# Reshaping a nanobody against a RelE/ParE family toxin

The starting design is a nanobody (VHH) that sits with all three CDR loops against its target, a RelE/ParE family toxin from a type II toxin-antitoxin system of Actinomycetes. Every structure and binding verdict here comes from computation, not experiment.

Target sequence: MPPQYLSASTGGGSLTSRRWRFYKTRNDKDVVREDLKSLGAGARAAILEAMKRVVRQEHMPYEQESVGNGLFAVRVFFADCTYRLLYSPVGSHDQVLLALHVINKKDRKLPKAAKDLAIERLKDWTVRD

Starting nanobody: QVQLVESGGGLVQTGGSLRLSCAASGRTDSLFATGWFRQAPGKEREFVSSIYFILNKTFYANSVKGRFTISRDNAKNTVYLQMNSLKAEDTAVYYCAAQSFVSKDPSRPEYYSYWGQGTQVTVSS

A model of the two together, with the target as the first chain:
Amino acid sequence: MPPQYLSASTGGGSLTSRRWRFYKTRNDKDVVREDLKSLGAGARAAILEAMKRVVRQEHMPYEQESVGNGLFAVRVFFADCTYRLLYSPVGSHDQVLLALHVINKKDRKLPKAAKDLAIERLKDWTVRD
Amino acid sequence: QVQLVESGGGLVQTGGSLRLSCAASGRTDSLFATGWFRQAPGKEREFVSSIYFILNKTFYANSVKGRFTISRDNAKNTVYLQMNSLKAEDTAVYYCAAQSFVSKDPSRPEYYSYWGQGTQVTVSS
């Protein structure tokens, strides 16, 4: 499965576009995409559309949230729930956003655990070839 | 956007200690890491040490391992470099630098988006 590649394009210039990549485990398991699939279809679609706006820098201010120390969230309100897709900018240049974990408001006992999982996945990413 | 100010440089004898500080201001919540580079006259800028904040990981050049310690005070947005057992070879201008994205190689200056103006460290024997 190729990574979900979203480009921001403006009519005024030709610049390098930012893109999403999804964290995969050492066994090549696409765990973030599985997290997305576990949500209802409506919530998943809303998150994917917000991700498109964020990578193109066409998002509303509430759709991007700083979690601190370079960790961010795409934030989506859908069906009385708040969903967050945790991500970090990564790589040798600023053009890749690495999706790390997806959480919702109904799981309010897991904000720390969800952040910790995103951090563990980011740590794993940094030490792999 | 982000400003970095080094302090704590000076003159010290061989075997002595010095603590450098790097105070960050502006949009500091976007920073992943702060590192130290140094440049001696006639030499290229070289990596000294870095700390990746949210990952709580530290990195050191081989030439400073066991002598230098990098740390961070989150409340003050300040990173410290404790330099012990200083040698003449440590004489250089020390630069603080910060990354706004996570990289797999902390030693590359081109991966750092923000730079301070430098502070001189002189080790005399």
């Amino acid at each position: 499965m190729p990574p979900q590649y979203l480009s921001a394009s403006t009519g005024g210039g030709s610049l390098t576009s930012r893109r999403w990549r999804f964290y995969k485990t050492r066994n090549d398991k696409d765990v973030v995409r599985e997290d997305l699939k576990s949500l209802g279809a409506g919530a998943r679609a809303a998150i994917l559309e917000a991700m498109k706006r964020v990578v193109r820098q066409e998002h509303m201010p509430y759709e991007q949230e700083s979690v601190g120390n370079g960790l961010f969230a795409v934030r989506v309100f859908f069906a009385d729930c708040t969903y967050r897709l945790l991500y970090s900018p990564v790589g040798s240049h600023d053009q890749v956003l690495l999706a790390l974990h997806v959480i919702n408001k109904k799981d309010r006992k897991l904000p720390k655990a969800a952040k910790d999982l995103a951090i563990e996945r980011l740590k794993d990413w940094t030490v792999r070839d | 956007q982000v400003q970095l100010v080094e302090s704590g440089g000076g003159l010290v004898q061989t075997g002595g200690s010095l603590r450098l500080s790097c105070a960050a201001s502006g949009r500091t919540d976007s920073l992943f890491a702060t590192g130290w580079f140094r440049q001696a006259p006639g030499k290229e800028r070289e990596f000294v040490s870095s700390i990746y904040f949210i990952l709580n990981k530290t990195f050191y050049a081989n030439s400073v391992k066991g002598r230098f310690t990098i740390s961070r005070d989150n409340a003050k947005n300040t990173v410290y470099l404790q330099m012990n057992s200083l040698k003449a070879e440590d004489t250089a201008v020390y630069y603080c630098a910060a990354q706004s994205f996570v990289s797999k190689d902390p030693s590359r200056p081109e991966y750092y988006s923000y730079w301070g103006q430098g502070t001189q460290v002189t080790v005399s024997s």

Residues are numbered sequentially along each chain, not by an antibody scheme. In CDR1, D29 hydrogen-bonds to target S66 and pairs its backbone with target N69 and G70. In CDR2, F53 and I54 gather around target N69, which also hydrogen-bonds to framework R72, while L55 lies on a target helix.

In CDR3, F101 covers the target stretch around G91, Y111 meets target S92, and V102 forms backbone hydrogen bonds with target P89 and G91. The nanobody's K104 bonds to the backbone of target W125 and R128.

Each trial makes one or more swaps in the incumbent, the best nanobody so far.

## Trial 1: F32→T

F32 in CDR1 only grazes target N69 and L122. Threonine is predicted to be tolerated, but brings no gain, so the incumbent stays. T32 settles against target G70, suggesting that the aromatic ring is dispensable.

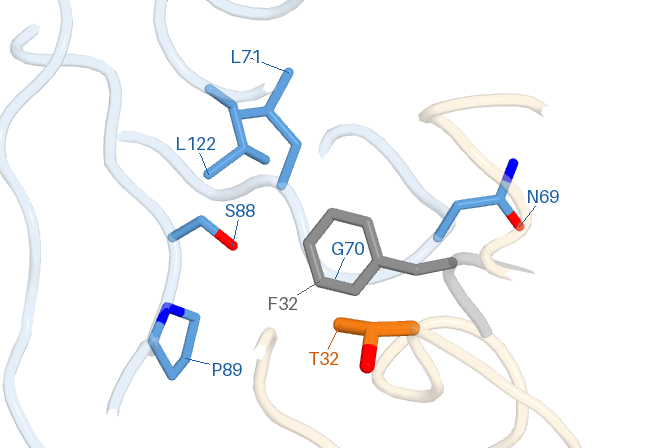
F32→T, with the old side chain gray, the new one orange, and target residues, including N69, G70 and L122, blue. Only one of the repeated predictions is pictured each time, with dashes for its possible hydrogen bonds; the text goes by what most predictions agree on, which may be fewer bonds.

## Trial 2: L55→I + V102→T + S103→N

L55 in CDR2 rests on target L122, K123 and T126. In CDR3, V102 lies against target V90, L122 and W125, and S103 skims target G91. The combination comes out behind in the prediction.

I55 loses target L122, while T102 keeps valine's contacts and, along with binder Y52, gains target T126. N103 remains peripheral. The cost may lie in reduced helix coverage or in placing a hydroxyl among nonpolar groups.

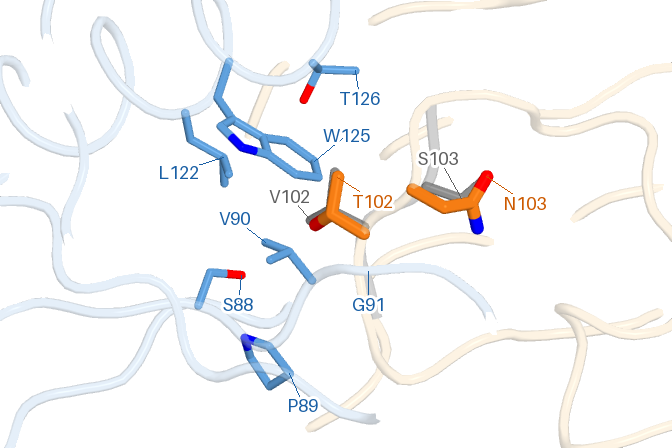
V102→T and S103→N near target V90, G91, L122 and W125.

## Trial 3: I54→S

I54 in CDR2 contacts target N69, L71 and I119. With serine the prediction is essentially level, and the swap is not kept. Most of that packing fades, but binder L31 gains a backbone hydrogen bond with target G70, which may compensate.

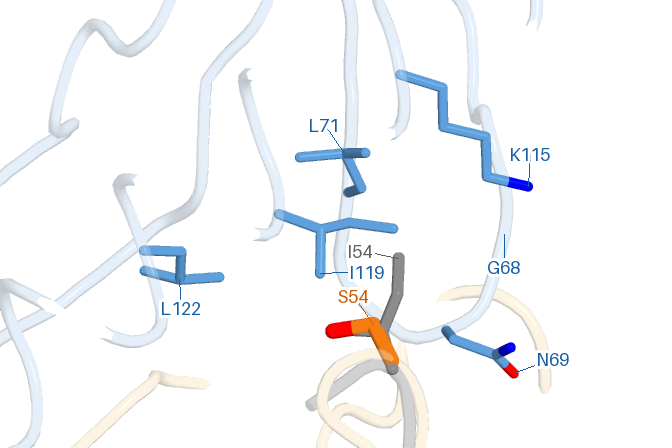
I54→S beside target N69, L71 and I119.

## Trial 4: S30→I

S30 in CDR1 makes only glancing contact with target G70 and F72. Isoleucine is favored by the calculation and joins the incumbent. I30 now leans on target F72, probably because a larger, nonpolar side chain can cover an aromatic surface that serine hardly reaches.

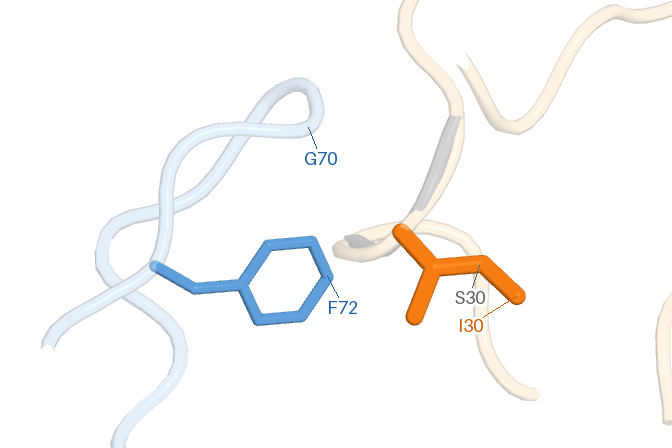
S30→I with target G70 and F72.

## Trial 5: F32→R

In the incumbent's CDR1, F32 lightly brushes target N69, G70 and L122. Arginine is predicted to be severely damaging and is dropped. The variant cannot be placed reliably on the target, so its contacts are unknown. Since threonine is tolerated, the likelier problem is fitting a long, charged side chain here, rather than losing the ring.

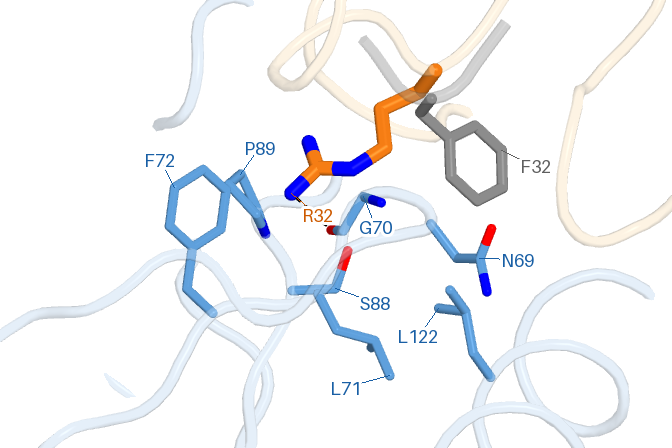
F32→R near target N69, G70 and L122.

## Trial 6: K57→M

K57 in CDR2 has no persistent contact with the target. The methionine variant outperforms the incumbent in silico and replaces it.

M57 reaches target K123 and V127, while binder Y52 and V102 both gain target T126. Methionine plausibly suits the valine and the hydrocarbon stem of the target lysine, and removing a positive charge near that lysine may also help.

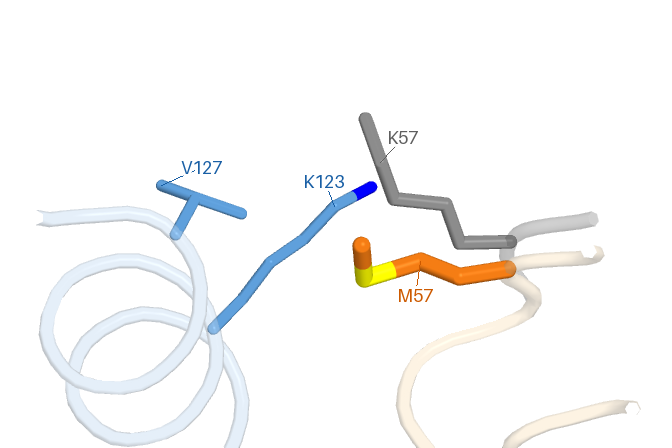
K57→M alongside target K123 and V127.

## Trial 7: F53→L

F53 in CDR2 sits against target N69. The calculation finds little to choose between the two residues, so phenylalanine stays. L53 retains the contact, which apparently needs no ring. Elsewhere, binder R72, F101 and V102 let go of target N69, V90 and T126, respectively, at no evident cost.

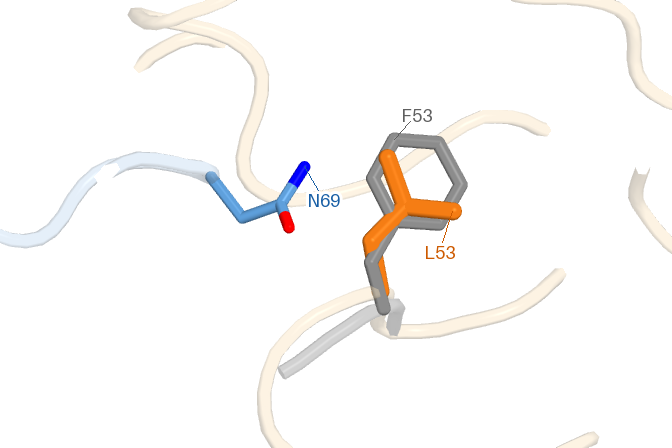
F53→L next to target N69.

## Trial 8: Y52→R

Y52 in CDR2 leans on target T126. Arginine leaves predicted binding about where it was and is not adopted. R52 only skims that threonine, binder V102 loses it, and binder M57 loses target V127. These contacts near the helix end seem to contribute little.

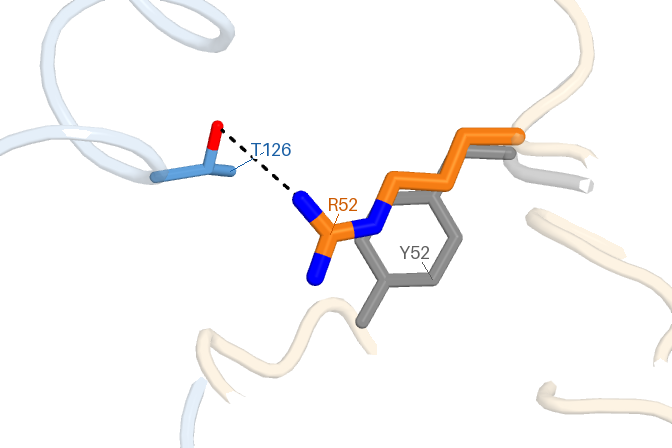
Y52→R beside target T126.

## Trial 9: L31→F + L55→D + F101→D

L31 in CDR1 grazes target N69 and G70, L55 in CDR2 lies on target L122, K123 and T126, and F101 in CDR3 spans target P89 through S92. This set is strongly disfavored by the calculation.

No dependable model of the complex emerges. Replacing hydrophobic contact residues with aspartates, which are costly to remove from water, is a plausible cause, though no swap can be blamed individually.

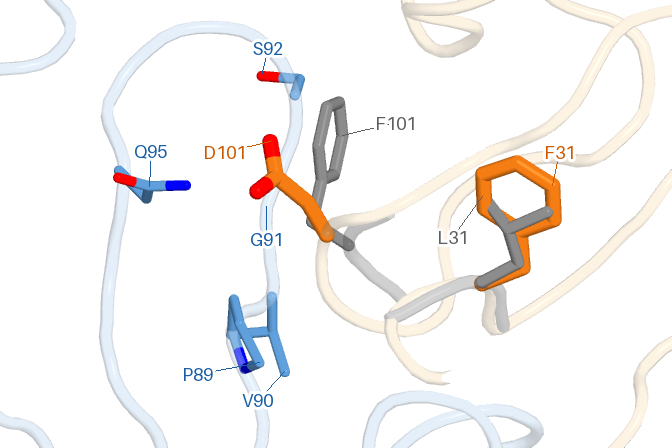
F101→D and L31→F, overlaid on the incumbent's pose, with target P89 through S92 and Q95.

## Trial 10: F53→I + F101→T + S103→P

F53 in CDR2 meets target N69. In CDR3, F101 covers target P89 through S92, and S103 brushes target G91 and T126. Together, the swaps are predicted to diminish binding.

I53 still meets target N69, but T101 keeps only target P89, and P103 makes no lasting contact. Binder V102 loses target L122 and T126, and target N69 trades its hydrogen bond with binder R72 for one with the L31 backbone. The smaller threonine probably covers too little, and proline may also distort CDR3.

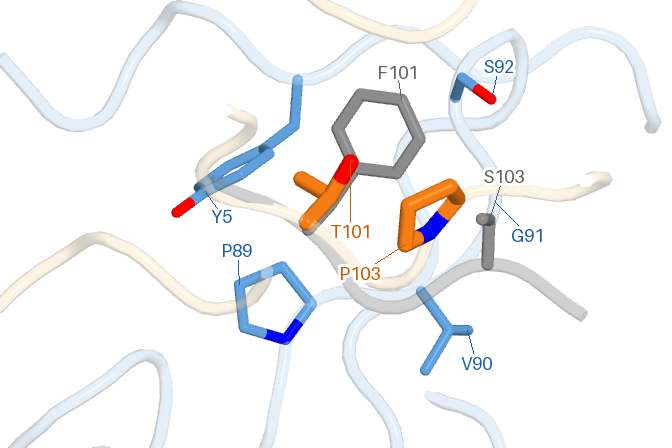
F101→T and S103→P near target P89 through S92.

## Trial 11: Q99→K

Q99 in CDR3 has no regular partner on the target. The swap is neutral in the prediction and is left out. Lysine finds no partner either, which likely explains why the added charge matters so little.

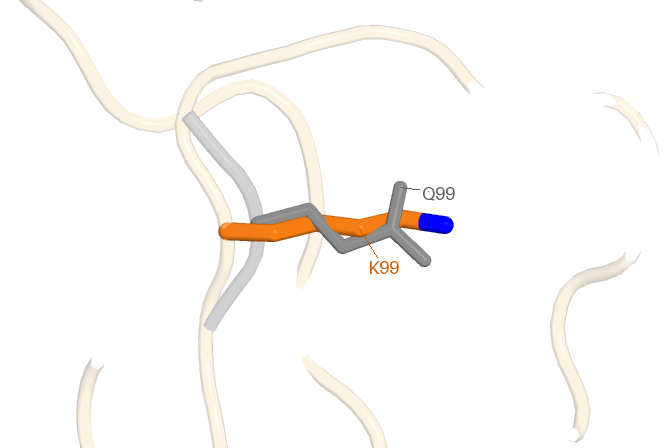
Q99→K, with no target residue near enough to draw.

## Trial 12: I54→Y + L55→Y + M57→Q

Within CDR2, I54 contacts target N69, L71 and I119; L55 contacts target L122, K123 and T126; and M57 contacts target K123 and V127. The variant comes out far behind in the prediction.

Y54 preserves its neighbors and adds a hydrogen bond to the backbone of target G68. However, Y55 holds only target K123, which Q57 scarcely reaches. The new bond apparently cannot offset the lost nonpolar packing along the helix.

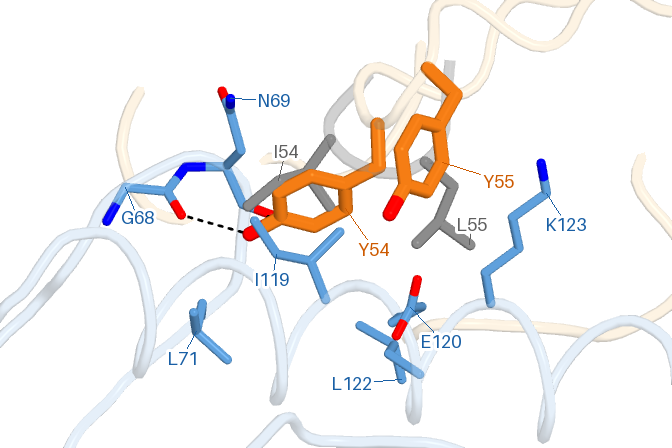
I54→Y and L55→Y among target G68, N69, I119, L122 and K123.

## Trial 13: L31→G + F101→T + Y111→H

L31 in CDR1 skims target N69 and G70. In CDR3, F101 lies across target P89 through S92, and Y111 rests on target S92. In silico, the combination underperforms by a wide margin.

G31 loses touch with the target and H111 nearly does, while T101 meets target P89, V90 and D94 and bonds to the G91 backbone. Binder F32 gains target N69 and G70, but binder D29 loses its backbone bond with target N69, I30 leaves target F72, and Y52 leaves target T126. Glycine may loosen CDR1, compounding the loss of the F101 ring.

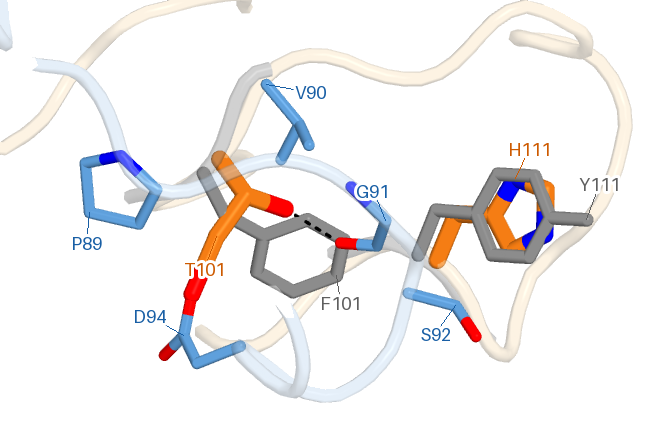
F101→T and Y111→H with target P89 through S92 and D94.

## Trial 14: L31→I

L31 in CDR1 has just a light touch on target N69 and G70. Isoleucine is predicted to be tolerated, without displacing the incumbent. It grazes the same residues, as might be expected when similar side chains are exchanged at the edge of an interface.

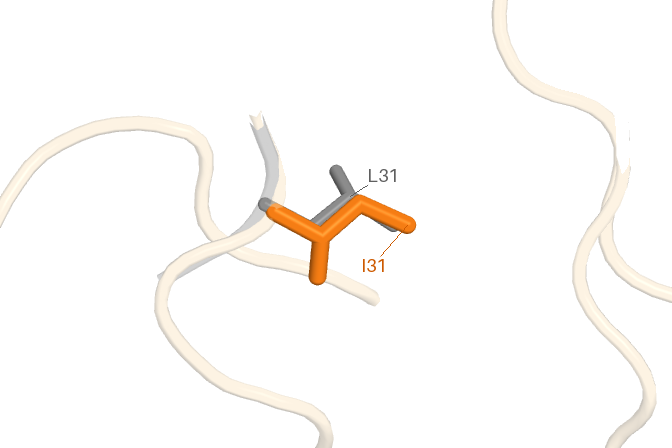
L31→I, with no target residue within drawing range.

## Trial 15: Q99→K + S100→G + V102→L

In CDR3, Q99 lacks a steady partner and S100 brushes target P89. V102 adds to its backbone bonds by nestling against target V90, L122, W125 and T126. The calculation disfavors this set.

K99 and G100 change little in contact. L102 keeps the backbone bonds but loses target V90; binder Y52 and K104 lose target T126, while binder F32 gains target L122. Since Q99→K alone is neutral, leucine's bulk or glycine's flexibility is the likelier cause.

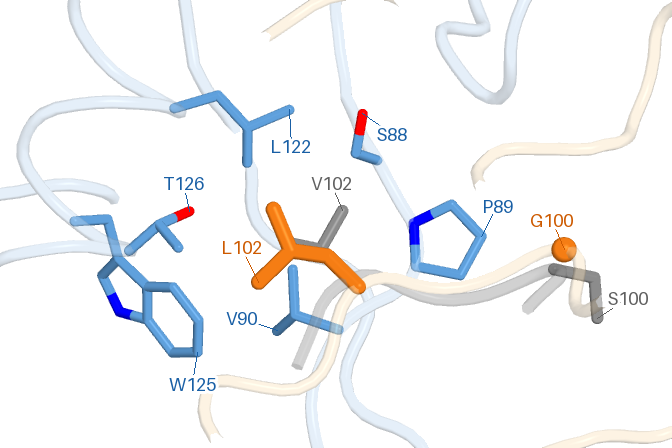
V102→L and S100→G near target P89, V90, L122 and W125.

## Trial 16: Y111→H

Y111 in CDR3 rests against target S92. Histidine draws about level in the prediction, so tyrosine remains. H111 hardly reaches the serine, suggesting that this contact is minor and that the setback in trial 13 owes more to the other swaps.

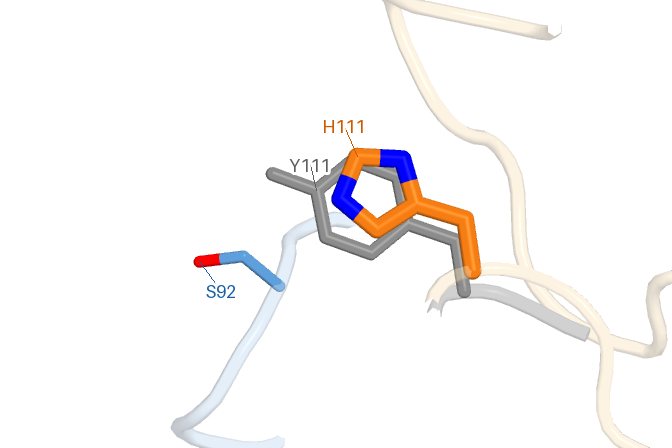
Y111→H next to target S92.

## Trial 17: L31→I + F53→L + V102→A

L31 in CDR1 grazes target N69 and G70, and F53 in CDR2 sits on target N69. V102 in CDR3 contacts target V90, L122, W125 and T126 alongside its backbone bonds. The combination is predicted to boost binding and becomes the incumbent.

I31 forms a backbone hydrogen bond to target N69, L53 stays against that residue, and binder L55 gains target I119. A102 gives up valine's packing yet keeps the backbone bonds with target P89 and G91. Binder M57 loses target V127, and R72 loses its bond to target N69.

A smaller residue at 102 may let the loops settle more comfortably. L31→I and F53→L are each neutral alone, but V102→A is never tested alone, so the gain belongs to the set.

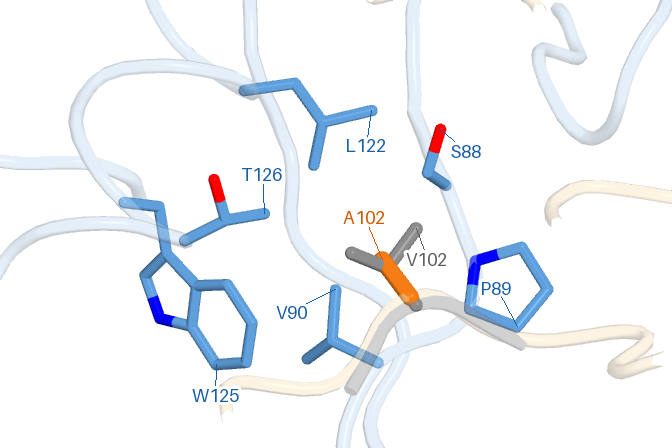
V102→A amid target P89, V90, L122 and W125.

## The resulting design

The best design overall carries S30→I + L31→I + F53→L + K57→M + V102→A. It comes out far ahead of the start in the prediction, with a confidently modelled interface.

Final nanobody: QVQLVESGGGLVQTGGSLRLSCAASGRTDIIFATGWFRQAPGKEREFVSSIYLILNMTFYANSVKGRFTISRDNAKNTVYLQMNSLKAEDTAVYYCAAQSFASKDPSRPEYYSYWGQGTQVTVSS

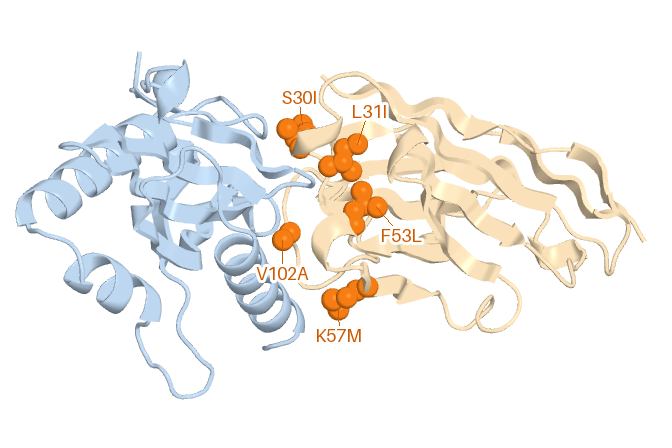
The whole final complex, with the target pale blue, the nanobody pale orange, and side chains that differ from the start as orange spheres.

## What this target wants from a binder

The predictions favor backbone hydrogen bonds flanked by nonpolar packing. Binder D29 pairs with target N69 and G70, position 102 pairs with target P89 and G91, and K104 bonds to the backbone of target W125 and R128. Neither D29 nor K104 is varied, so their importance is inferred from the models alone.

The clearest preferences are for hydrophobic side chains: isoleucine at binder position 30, against target F72, and methionine at 57, beside target K123. The calculations also favor keeping binder L55 on the helix and the F101 ring across target P89 through S92, although that evidence comes from combined swaps. At binder position 102, small alanine suffices in the company of I31 and L53. Positions 52, 53, 54, 99 and 111 each tolerate the single swap tried.

The predictions argue against arginine at binder position 32. With less certainty about individual blame, they also disfavor aspartate or tyrosine at 55, small polar or acidic residues at 101, extra bulk at 102, glycine at 31 or 100, and proline at 103.